Biochemist: How does a binder grip a surface that mixes charged helical side chains with proline-rich loops and exposed backbone? That is the problem this site on the enamine deaminase RidA poses for an 83-residue minibinder.

The target is: MTSHLTHVPAPEGVAATPQYSHVVWGTGRFVAISGQCALDASGAVVGEGDAAAQARQVFANLGRCLAAAGAGFGDVVKLTYFVTDLAHLPAIREARDAHFAGAPLPASSAVQVSALVRPELLLEVEAFALVSERGRETGTAGGSRPRLRSVGGGEPAQ

The starting binder is: GLKESFKRKLEALKAEIEEKLASNPSPKERRAALEELENVNSYLKRLERANAESISDEHIEQAMKIMAQSERAYRRAIRFYSR

Structural biologist: It takes both polar pairing and close nonpolar fit, supplied here mainly by the binder's second and third helices. Every structure is computed, and each effect on binding reflects a calculated interface score rather than an experiment.

Biochemist: The first design combines Y43M, K45P and I66H. Binder Y43 touches target P18, K45 pairs with target E94 and touches D97, and I66 covers target P9 and P18. What happens?

Structural biologist: Predicted affinity decreases sharply, and no reliable bound arrangement emerges. Proline probably disrupts helix 2, but the three effects cannot be separated.

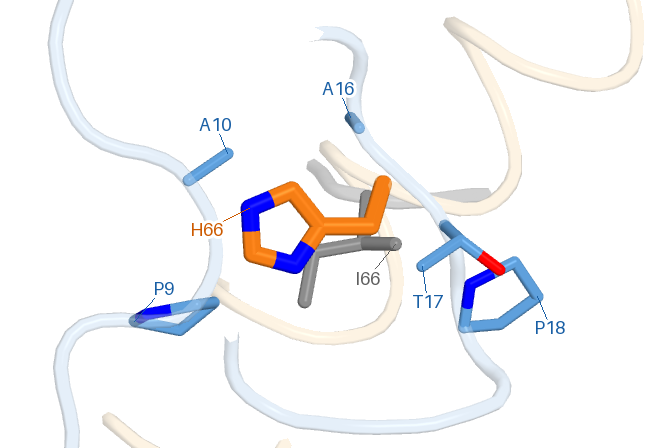
Binder I66H near target P9, A16 and P18, with the old side chain gray, the new one orange and target residues blue. Throughout, dashed lines are the polar contacts of just the one model drawn; the text goes by what most predictions agree on, which may be fewer bonds.

Biochemist: And R46F? This helix 2 arginine contacts target D97, A101 and L105 and hydrogen-bonds to the backbone of F100 and A103.

Structural biologist: It is predicted to be severely damaging, leaving the binder's placement uncertain. A phenyl ring cannot donate those hydrogen bonds, which may explain the loss.

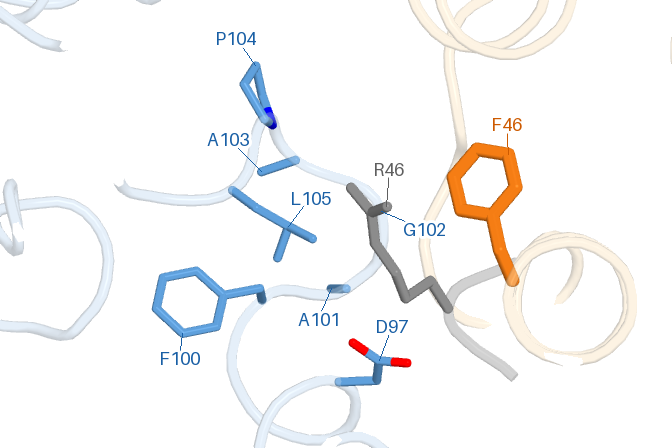
Binder R46F beside target D97 and F100 through L105.

Biochemist: What about S54Y, I66R and S70V? The binder's loop residue S54 grazes target A101 and G102, while I66 and S70 in helix 3 both meet target P18.

Structural biologist: The design is far inferior by the score and has no dependable docking geometry. A charge against the target's prolines could be costly, though no substitution is isolated.

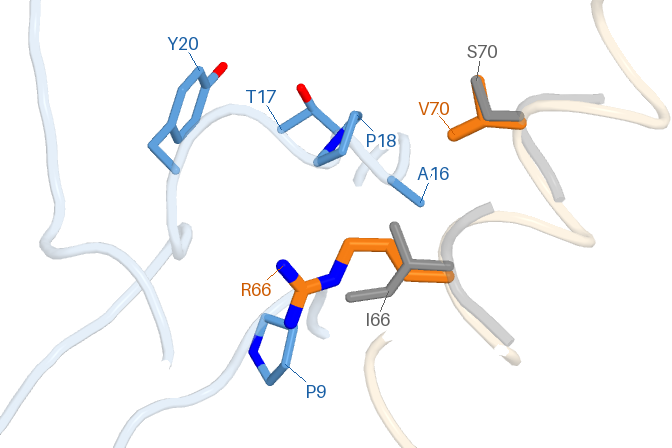
Binder I66R and S70V near target P9, A16, P18 and Y20.

Biochemist: R46K keeps the positive charge beside target D97 and the F100 and A103 backbone. How does it fare?

Structural biologist: Predicted affinity decreases steeply, with no trustworthy complex. Since lysine and phenylalanine both fall short, the site probably needs arginine's flat, multiply hydrogen-bonding guanidinium group.

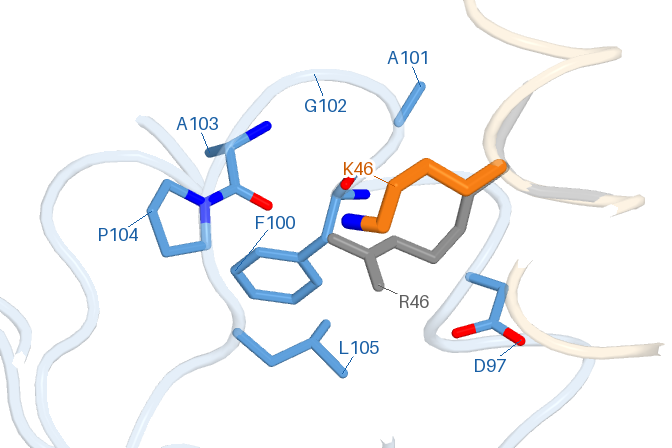
Binder R46K, laid onto the earlier design's pose, near target D97, F100 and A103.

Biochemist: N39 in binder helix 2 rests against target P18 and hydrogen-bonds to Q19. What does N39Q do?

Structural biologist: It is predicted to be very damaging, and its contacts cannot be assigned. The extra methylene may push the amide out of position.

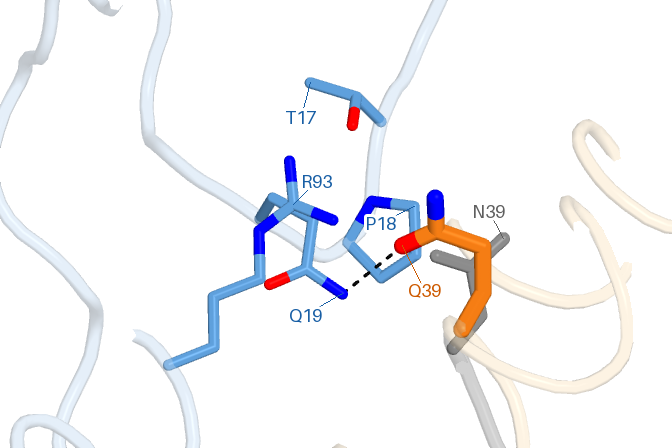
Binder N39Q with target T17, P18, Q19 and R93.

Biochemist: And N39D, at that same contact with target P18 and Q19?

Structural biologist: It is inferior by the score, so the starting binder remains the parent sequence. The bound geometry is uncertain, but a charge may suit this spot less than a neutral amide does.

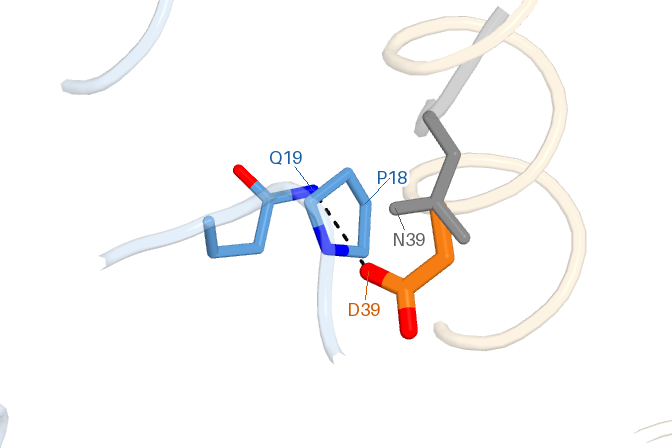
Binder N39D beside target P18 and Q19.

Biochemist: In binder helix 3, H59 touches target P104. What comes of H59Y?

Structural biologist: Predicted affinity increases, and H59Y enters the parent sequence. Tyrosine spans target G102, A103 and P104, so its larger ring probably covers the loop better. Binder I66 also gains target A16, and binder R46 trades its backbone hydrogen bond with target A103 for one with P18.

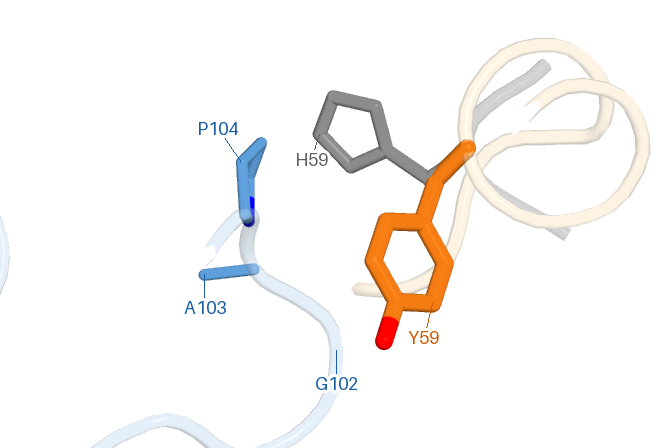
Binder H59Y against target G102, A103 and P104.

Biochemist: With Y59 in place, what does N39D do to the residue facing target P18 and Q19?

Structural biologist: Predicted affinity decreases. Aspartate keeps both contacts, but binder R46, I66 and S70 lose touch with target F100, A16 and P18, respectively. Partly burying a carboxylate may cost enough to shift the fit.

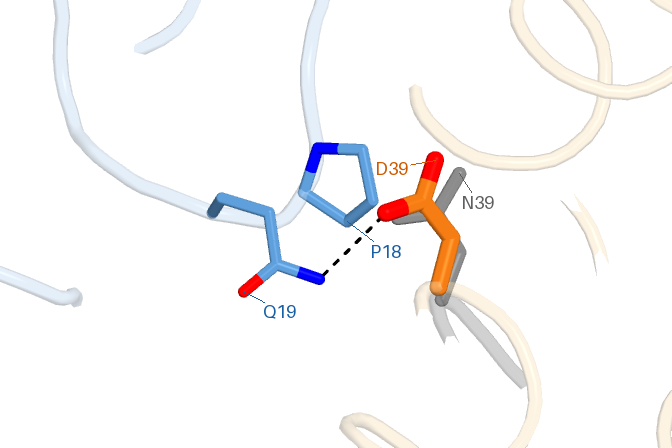
Binder N39D with target P18 and Q19.

Biochemist: Next come E38R, R49L and Y59F. Binder E38 touches target P90 and pairs with R93, R49 meets target A98, and Y59 covers target G102 through P104.

Structural biologist: Together they are predicted to be highly damaging, and the binder finds no convincing position. Repulsion between the new arginine and target R93 is plausible, although the other substitutions may contribute.

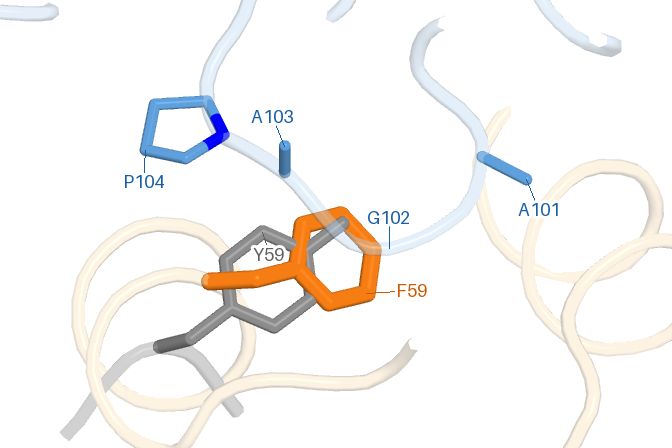
Binder Y59F beside target A101 through P104.

Biochemist: What about E38D, R49A and Q62E? The first two again face target P90, R93 and A98, and Q62 in binder helix 3 touches target P9.

Structural biologist: This design is superior by the score, and all three carry forward. Binder D38 keeps target P90 and the R93 salt bridge, A49 meets target A98 and A101, and E62 stays on target P9, which binder I66 loses. Shorter side chains may let helix 2 settle better, but no single substitution can take the credit.

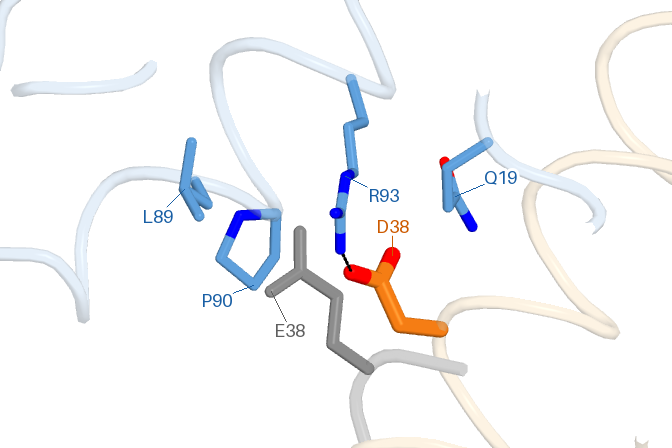
Binder E38D near target Q19, P90 and R93.

Biochemist: Binder K45 now lies against target E94, D97 and A98. What does K45R do?

Structural biologist: It is predicted to be advantageous and joins the parent sequence. Arginine contacts target E94 and forms a salt bridge with D97, probably helped by its reach and broad charged tip. Binder R46 gains target A101 as binder A49 loses it, and binder I66 regains target P9.

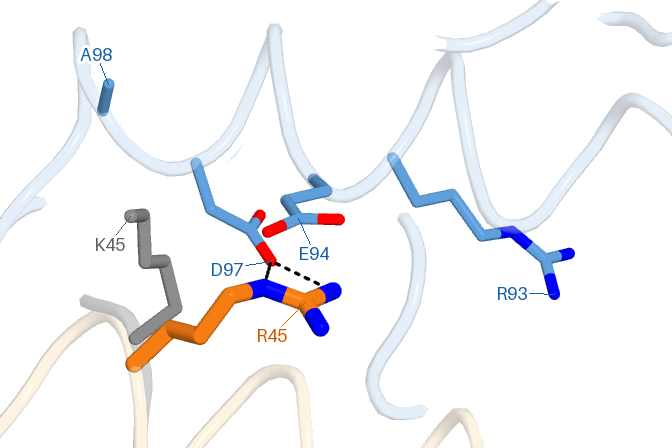
Binder K45R facing target E94, D97 and A98.

Biochemist: In the binder's loop, I55 leans on target G102. And I55V?

Structural biologist: It is predicted to be tolerated, with essentially no change, so the parent sequence keeps I55. Valine only brushes target G102 and R145, while binder R46 gains hydrogen bonds to the target backbone at G102 and A103. The shifts may cancel.

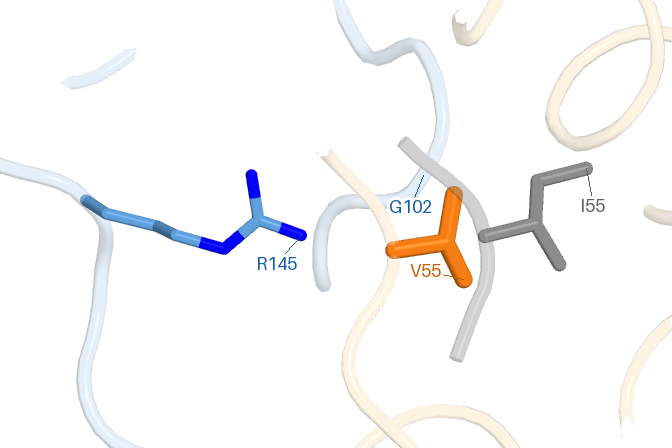
Binder I55V with target G102 and R145.

Biochemist: Take D38M, S54N and S70D. Binder D38 pairs with target R93, S54 has no steady partner, and S70 touches target P18.

Structural biologist: Predicted affinity decreases greatly, without a credible complex to inspect. Removing the salt bridge or placing a carboxylate against proline could each be responsible.

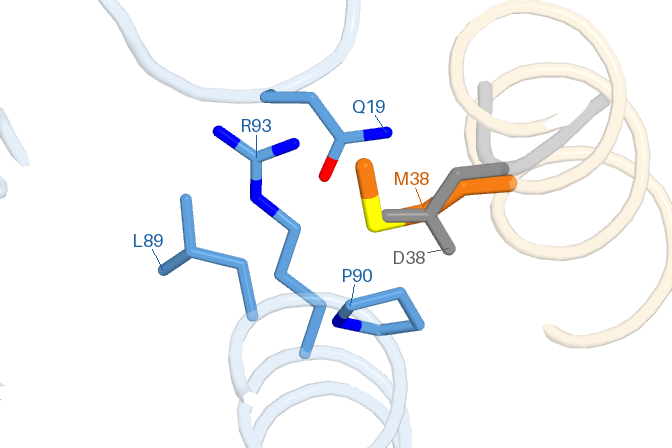
Binder D38M near target Q19, P90 and R93.

Biochemist: What if N39V replaces the binder's amide beside target P18 and Q19?

Structural biologist: That is far inferior by the score. Valine still touches target P18 but cannot hydrogen-bond to Q19, and binder R46, M67 and S70 lose their P18 contacts. Taken with glutamine and aspartate, this suggests that a short, neutral amide helps align the target loop.

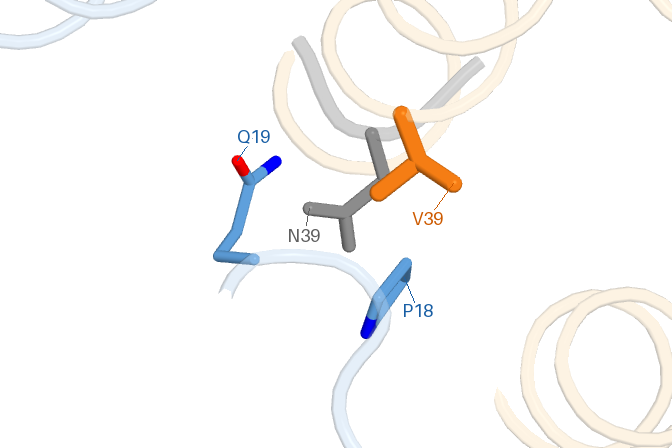
Binder N39V beside target P18 and Q19.

Biochemist: Binder Y59 currently covers target G102 and A103. How does Y59T compare?

Structural biologist: Predicted affinity decreases. Threonine only skims target G102 and seems too short to replace the ring.

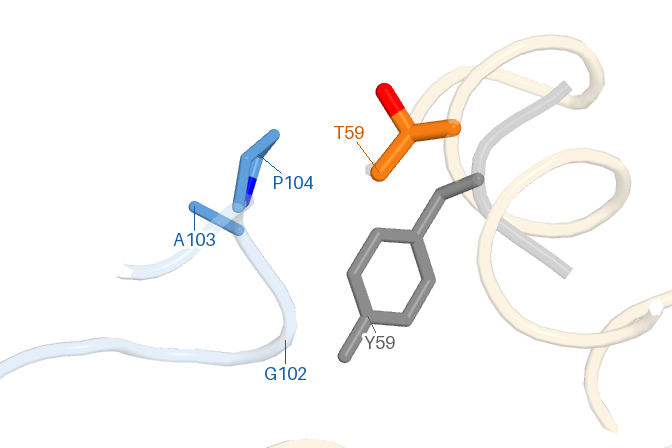
Binder Y59T near target G102, A103 and P104.

Biochemist: Consider E35R, S42D and Y43L in helix 2. Binder E35 pairs with target R93, S42 hydrogen-bonds to target R96 and D97, and Y43 meets target P18.

Structural biologist: The combination is predicted to be strongly damaging. Binder L43 keeps target P18, but R35 loses the salt bridge and merely grazes target A15 and A16. Binder D42 pairs with target R96 yet sits near the negative D97, and binder R46 approaches the positive target R96. These repulsions may outweigh the new pairing, though the substitutions' shares are unknown.

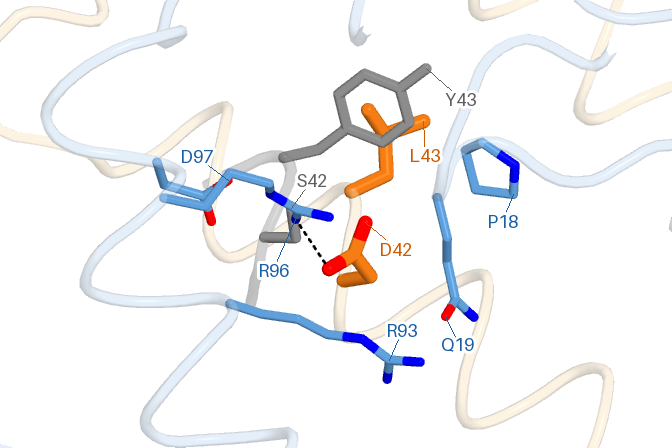
Binder S42D and Y43L with target P18, Q19, R96 and D97.

Biochemist: And E62I, where the binder's glutamate rests on target P9?

Structural biologist: Predicted affinity is about unchanged, and E62 stays. Isoleucine makes only glancing contact with target P9, while binder R46 gains a backbone hydrogen bond with target G102. The P9 contact from this position probably contributes little.

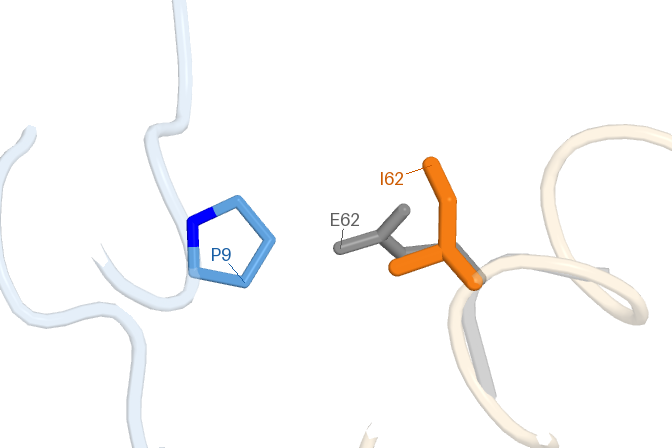
Binder E62I beside target P9.

Biochemist: Which design is best overall?

Structural biologist: The one carrying E38D, K45R, R49A, H59Y and Q62E. It is far superior to the start by the score, and its interface is predicted with confidence.

Its sequence is: GLKESFKRKLEALKAEIEEKLASNPSPKERRAALEELDNVNSYLRRLEAANAESISDEYIEEAMKIMAQSERAYRRAIRFYSR

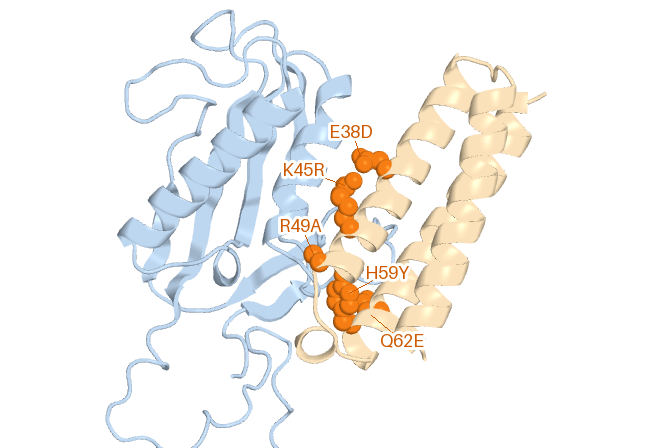
The final complex, with the target pale blue, the binder pale orange and side chains that differ from the start as orange spheres.

Biochemist: So what does this target want from a binder?

Structural biologist: The predictions favor a precise polar face on binder helix 2: asparagine at 39 for target P18 and Q19, arginine at 45 for target E94 and D97, and arginine at 46 for target D97 and nearby loop backbone. They also favor tyrosine at binder position 59, over target G102 and A103.

The best model keeps acids at binder positions 35 and 38 facing target R93, serine at 42 between target R96 and D97, and binder Y43, I66 and S70 around target P18, although these positions change only in combinations. Binder positions 55 and 62 appear more permissive.

The predictions argue against replacing binder N39 or R46, even conservatively, or putting a small residue at 59. More tentatively, they disfavor proline within helix 2, new charges against target P18, and like charges facing each other across the interface.